# Substitutions in a nanobody against a cold-shock protein

The target is a cold-shock protein from unclassified Deltaproteobacteria.

Target sequence (possibly one domain of the protein): MSKRVGRIRWFNAQKGYGFVLEDGQEDDIFLHYSAIQSPGYKVLEQGQRVVFWLEATDKGPVAHDVVPIEED

Starting nanobody, numbered sequentially along the chain: QVQLQESGGGLVQAGGSLRLSCAASEHLDSFSALGWFRQAPGKEREFVAAIDIDPGNTYYADSVKGRFTISRDNAKRTQYLQMSSLKPEDTAVYYCAAVDYTDYGGYYDYRRYWGQGTQVTVSS

All structures and binding outcomes here are computed predictions, and none comes from an experiment.

## Step 1: Y110D

Y110, in the nanobody's CDR3, rests against target F30. With aspartate there, predicted affinity is far lower than at the start, and no reliable complex emerges. Trading a ring for a small charged group probably leaves F30 without a nonpolar partner.

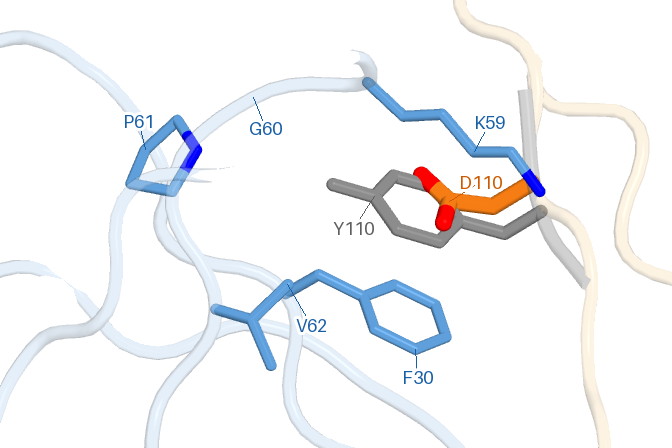
Y110D near target F30, K59 and V62, with the old side chain gray, the new one orange and target residues blue. In every panel, a dashed line is a polar contact in that particular model; a bond that most other predictions lack is treated as absent in the text.

## Step 2: Y110W

The same tyrosine beside target F30 now becomes tryptophan. The predicted effect is positive, and this becomes the working design, the best so far and the basis for further comparison. W110 keeps F30 and also reaches target F19, K59, G60 and V62, so the larger ring likely covers more of this mostly nonpolar patch.

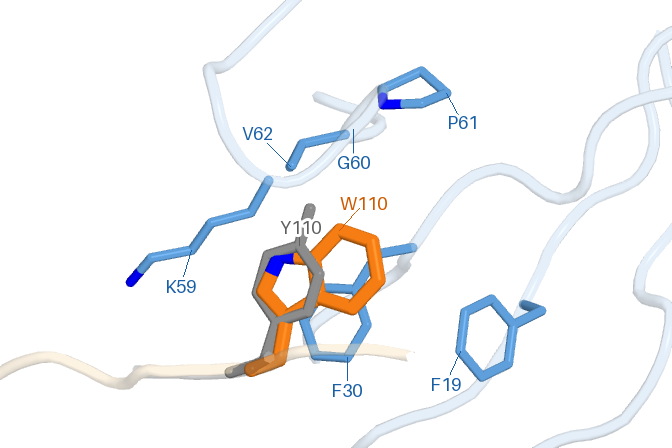
Y110W among target F19, F30, K59, G60 and V62.

## Step 3: Y59E

Y59 in CDR2 lies against target W10 and Q46. The glutamate variant scores below the working design and is dropped. E59 only grazes Q46 and loses W10, suggesting that ring contact with the tryptophan matters.

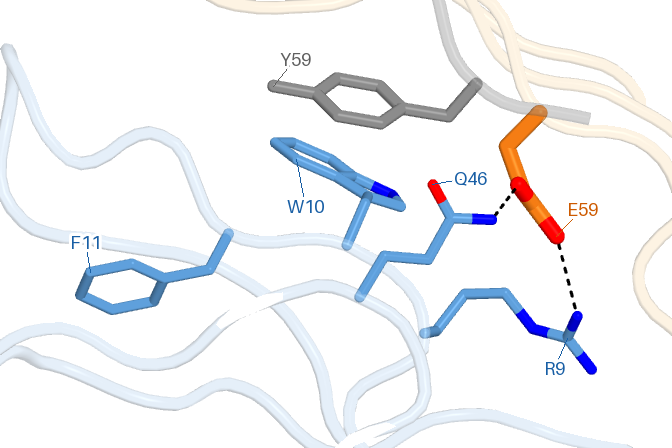
Y59E beside target W10 and Q46.

## Step 4: Y108R

CDR3 residue Y108 contacts target F30 and H32. Arginine brings a large predicted loss and is discarded. The model cannot place this variant with confidence, but a flexible, charged chain is plausibly a poor partner for those rings.

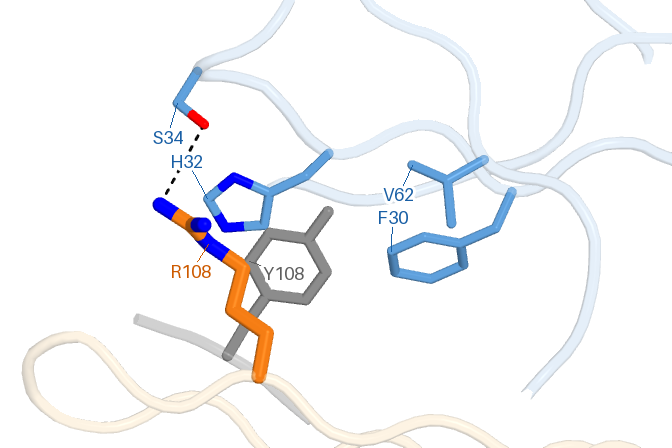
Y108R near target F30 and H32.

## Step 5: S32M

S32 in CDR1 touches target Y17 and forms a backbone hydrogen bond to it. The methionine variant is expected to be a weaker binder, so serine stays. M32 retains those interactions and reaches target K15, but nanobody Y101 loses its hold on K15, and nanobody Y59 loses target Q46. The added bulk may disturb its neighbors.

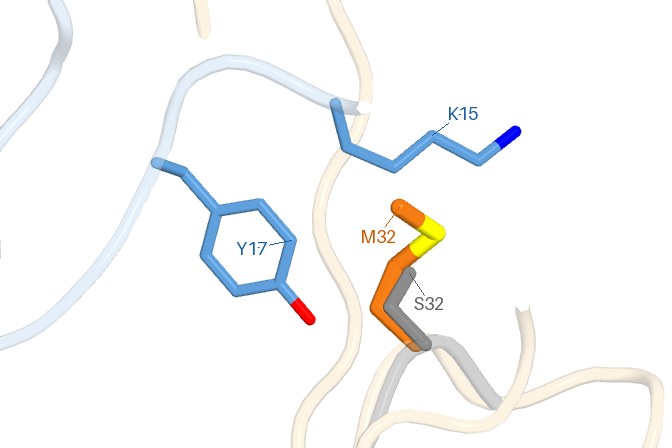
S32M beside target K15 and Y17.

## Step 6: Y108L

Here leucine replaces the CDR3 tyrosine that meets target F30 and H32. Predicted affinity is lower, and Y108 is retained. L108 touches H32 but misses F30, a loss that a new hydrogen bond from nanobody D103 to H32 apparently cannot repay. Together with the arginine result, this suggests the site suits a broad ring.

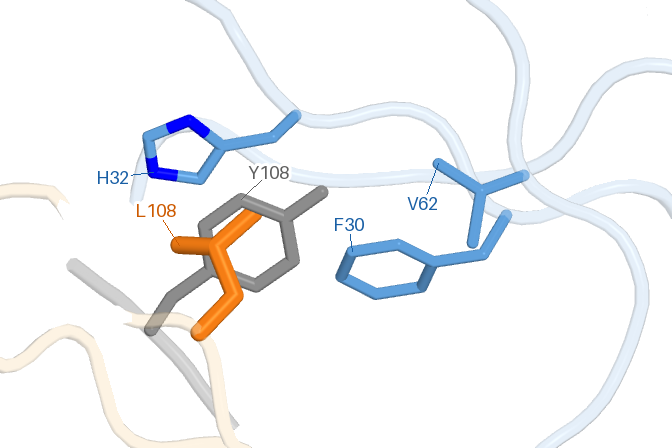
Y108L near target F30 and H32.

## Step 7: P55D/Y101E/R112H

P55 in CDR2 only brushes target N12 and Q14. In CDR3, Y101 sits against target K15, Y17, F30 and H32, hydrogen bonding to H32 and the K15 backbone, while R112 touches target F19 and forms a salt bridge with D28.

The combination scores far below the working design and is set aside. No dependable binding geometry is found. Putting a charge among the rings around Y101 is a plausible cause, though the substitutions cannot be separated.

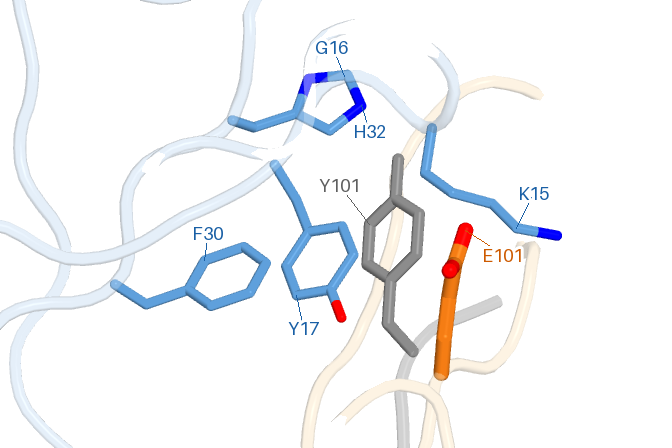
Y101E near target K15, Y17, F30 and H32, with the variant overlaid on the earlier design's pose.

## Step 8: D54N/D103E/R112Y

D54 in CDR2 makes a backbone hydrogen bond to target N12. In CDR3, D103 lightly touches target H32 and Y33, and R112 meets target F19 and D28. The predicted effect is strongly negative, and nothing is kept. Tyrosine cannot form the D28 salt bridge, but with no trustworthy model of the complex, the cause stays open.

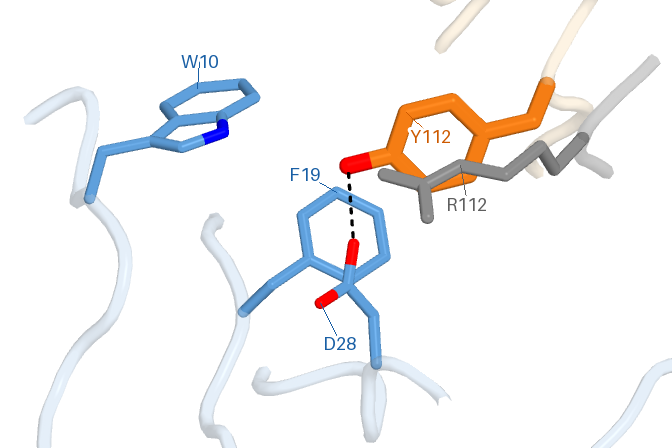
R112Y near target W10, F19 and D28.

## Step 9: A33W

A33 in CDR1 sits against target W10. Tryptophan gives a large predicted loss, so alanine remains. The variant has no convincing bound arrangement, probably because a space that fits a methyl group cannot hold an indole ring.

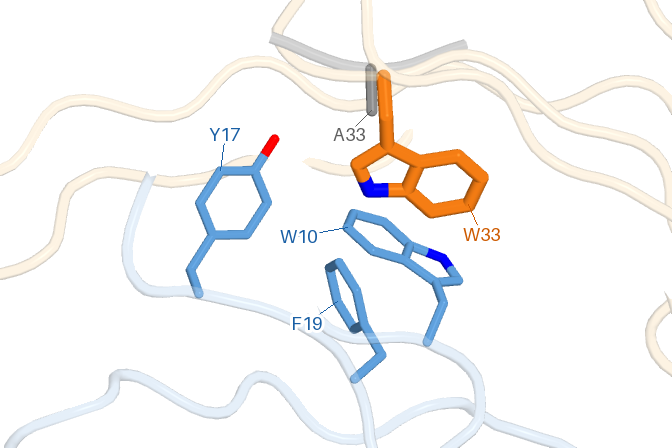
A33W near target W10, Y17 and F19.

## Step 10: Y59F

This substitution removes the hydroxyl from the CDR2 tyrosine touching target W10 and Q46. Predicted affinity is essentially unchanged, and the working design keeps Y59. F59 preserves both contacts. Set beside Y59E, this suggests the ring matters more than the hydroxyl.

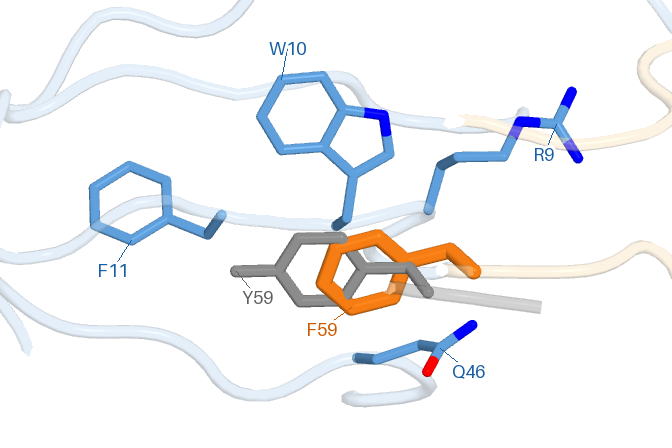
Y59F beside target W10 and Q46.

## Step 11: Y59W/Y101D/Y108T

Three nanobody tyrosines change: Y59 by target W10 and Q46, Y101 by target K15, Y17, F30 and H32, and Y108 by F30 and H32. The variant is expected to be a much weaker binder and is abandoned. Its placement is too uncertain to read contacts from. Stripping both CDR3 rings from F30 and H32 could explain the loss, although W59 may contribute.

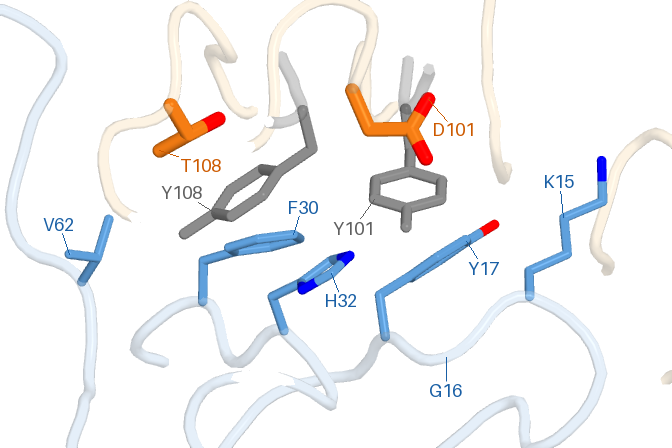
Y101D and Y108T near target Y17, F30 and H32.

## Step 12: D54E/V99L

D54 in CDR2 has a backbone hydrogen bond to target N12, and V99 in CDR3 touches target F19. Lengthening both yields a predicted gain, and the pair enters the working design.

E54 keeps the N12 bond, adding a hydrogen bond to target Q14 and a salt bridge with K15. L99 spans target Y17 and F19, while nanobody S32 loses some contact with Y17. Either better charge pairing or fuller nonpolar coverage could account for the gain.

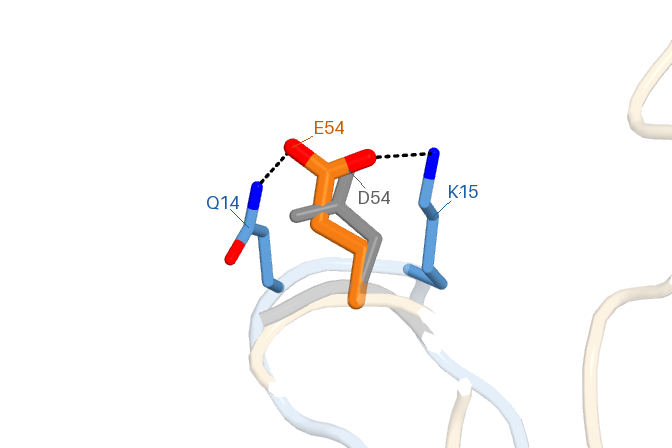
D54E beside target Q14 and K15.

## Step 13: Y101F/R112W

In CDR3, Y101 contacts target Y17, F30 and H32 and hydrogen bonds to H32 and the K15 backbone. R112 touches target F19 and pairs with D28. The variant scores about level with the working design and is not adopted.

F101 keeps the ring contacts without the hydrogen bonds, and W112 gives up the salt bridge to lie against target W10 and F19. The substitutions may each be neutral, or they may cancel.

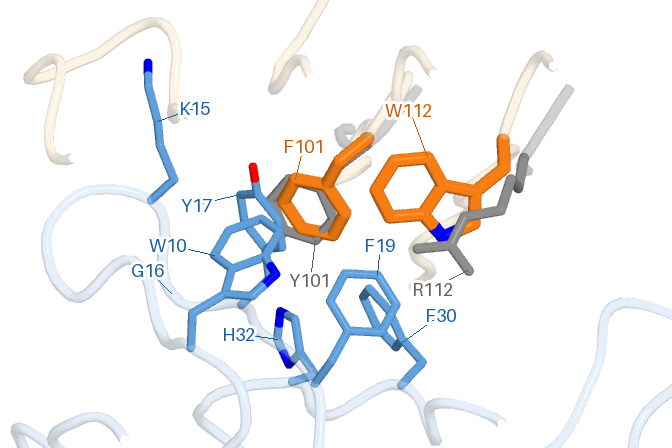
Y101F and R112W with target W10, Y17, F19, F30 and H32.

## Step 14: A50V/Y104D/R112W

A50 in CDR2 touches target W10. In CDR3, Y104 has no consistent target contact, and R112 still meets target F19 and D28. Predicted affinity is higher, and all three substitutions join the working design.

V50 stays on W10, W112 covers W10 and F19, and D104 still has no steady partner. Nanobody L99 now reaches W10 too, while nanobody Y59 and Y60 gain hydrogen bonds involving the backbone, to target F11 and Q46 respectively. Fuller burial of W10 may outweigh the lost D28 salt bridge, but no single substitution can be credited.

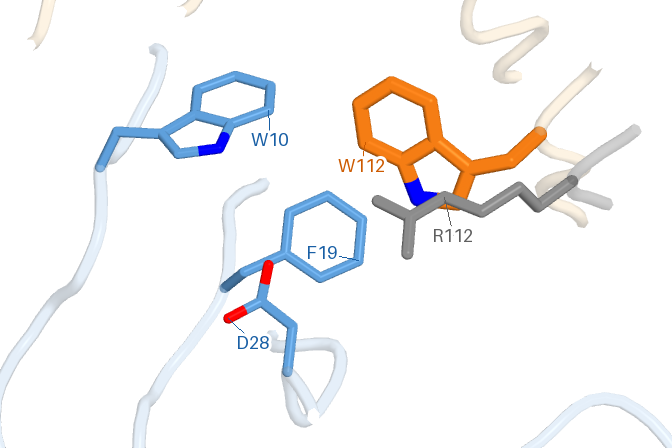
R112W near target W10, F19 and D28.

## Step 15: D52E/E54N/Y101V

In CDR2, D52 touches target N12, and E54 bonds to target N12, Q14 and K15. Y101 in CDR3 now rests on target Y17 and F30. The predicted loss is large, and the working design stands.

E52 adds contact with target W10 and a hydrogen bond to the N12 backbone, but N54 retains only its N12 bond. V101 still touches Y17 and F30, presumably over less area. The missing K15 salt bridge and the smaller side chain at 101 are both possible causes.

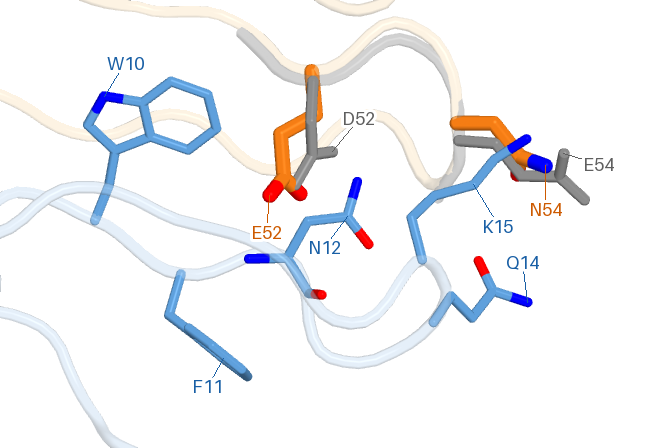
D52E and E54N near target W10, N12, Q14 and K15.

## Step 16: V50A/E54D/Y101F

Two CDR2 positions revert, V50 by target W10 and E54 by target N12, Q14 and K15, while CDR3's Y101, by target Y17 and F30, loses its hydroxyl. This variant scores below the working design and is not kept.

A50 still touches W10, D54 makes the same interactions as E54, and F101 adds target H32. The contacts do not explain the drop, and they show that aspartate can also reach K15.

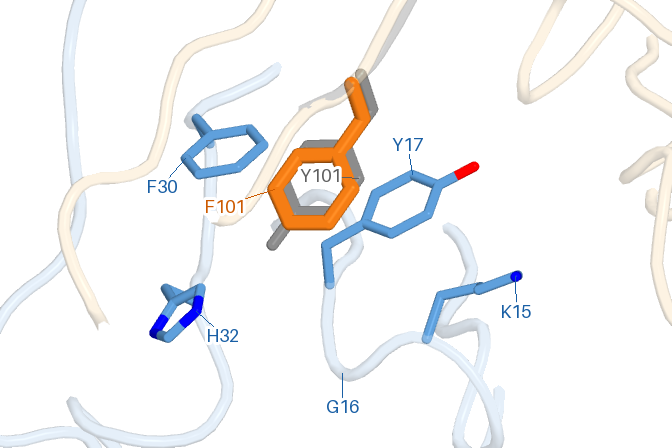
Y101F near target Y17, F30 and H32.

## Step 17: L99N

L99 in CDR3 nestles among target W10, Y17 and F19. With asparagine, predicted affinity is far lower, so leucine stays. N99 offers only a hydrogen bond to Y17, and nanobody E54 loses its salt bridge with target K15. A polar amide is probably costly to bury among these rings.

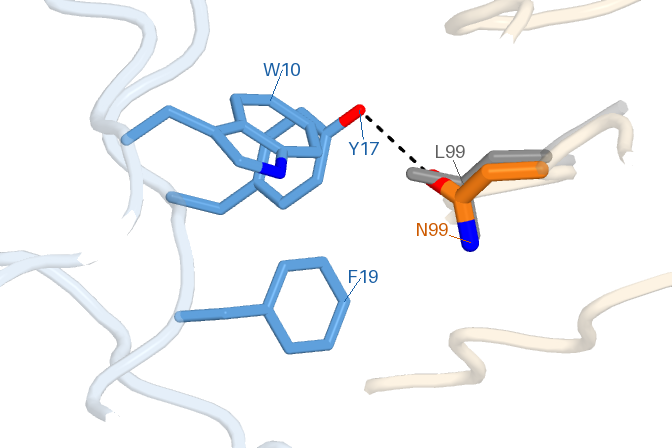
L99N among target W10, Y17 and F19.

## What this target wants

The best design overall comes from step 14 and carries A50V/D54E/V99L/Y104D/Y110W/R112W. It is expected to be a much stronger binder than the starting nanobody, with moderate confidence in the modelled interface.

Final sequence: QVQLQESGGGLVQAGGSLRLSCAASEHLDSFSALGWFRQAPGKEREFVAVIDIEPGNTYYADSVKGRFTISRDNAKRTQYLQMSSLKPEDTAVYYCAALDYTDDGGYYDWRWYWGQGTQVTVSS

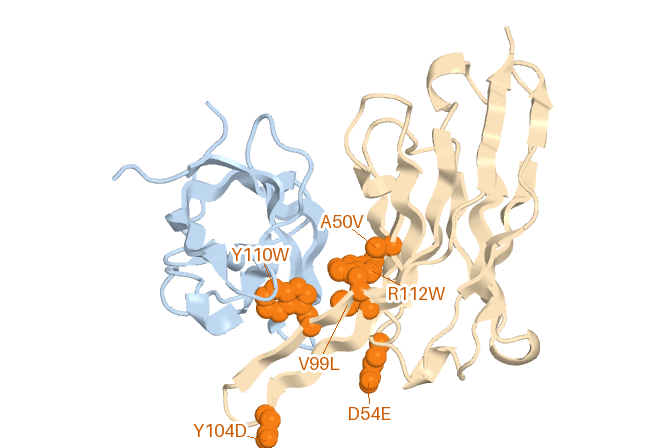
The final complex, with the target pale blue, the nanobody pale orange and side chains that differ from the start as orange spheres.

The predictions favor nonpolar coverage of the target's exposed aromatic strand residues, W10, Y17, F19 and F30. On the nanobody, the clearest preferences are tryptophan at 110, a hydrophobic residue such as leucine at 99, tyrosine at 108, and either tyrosine or phenylalanine at 59. V50, Y101 and W112 add to that coverage, though they were tested only in combinations.

Around the edge, the models favor acidic partners for target lysines: nanobody E54 with K15, and D109, which was never varied, with K59. The salt bridge to target D28 appears dispensable when W112 takes its place.

The substitutions to avoid, by these predictions, are charged or small polar residues facing the aromatic surface (59, 99, 108 and 110), leucine in place of the ring at 108, and bulky side chains at CDR1 positions 32 and 33.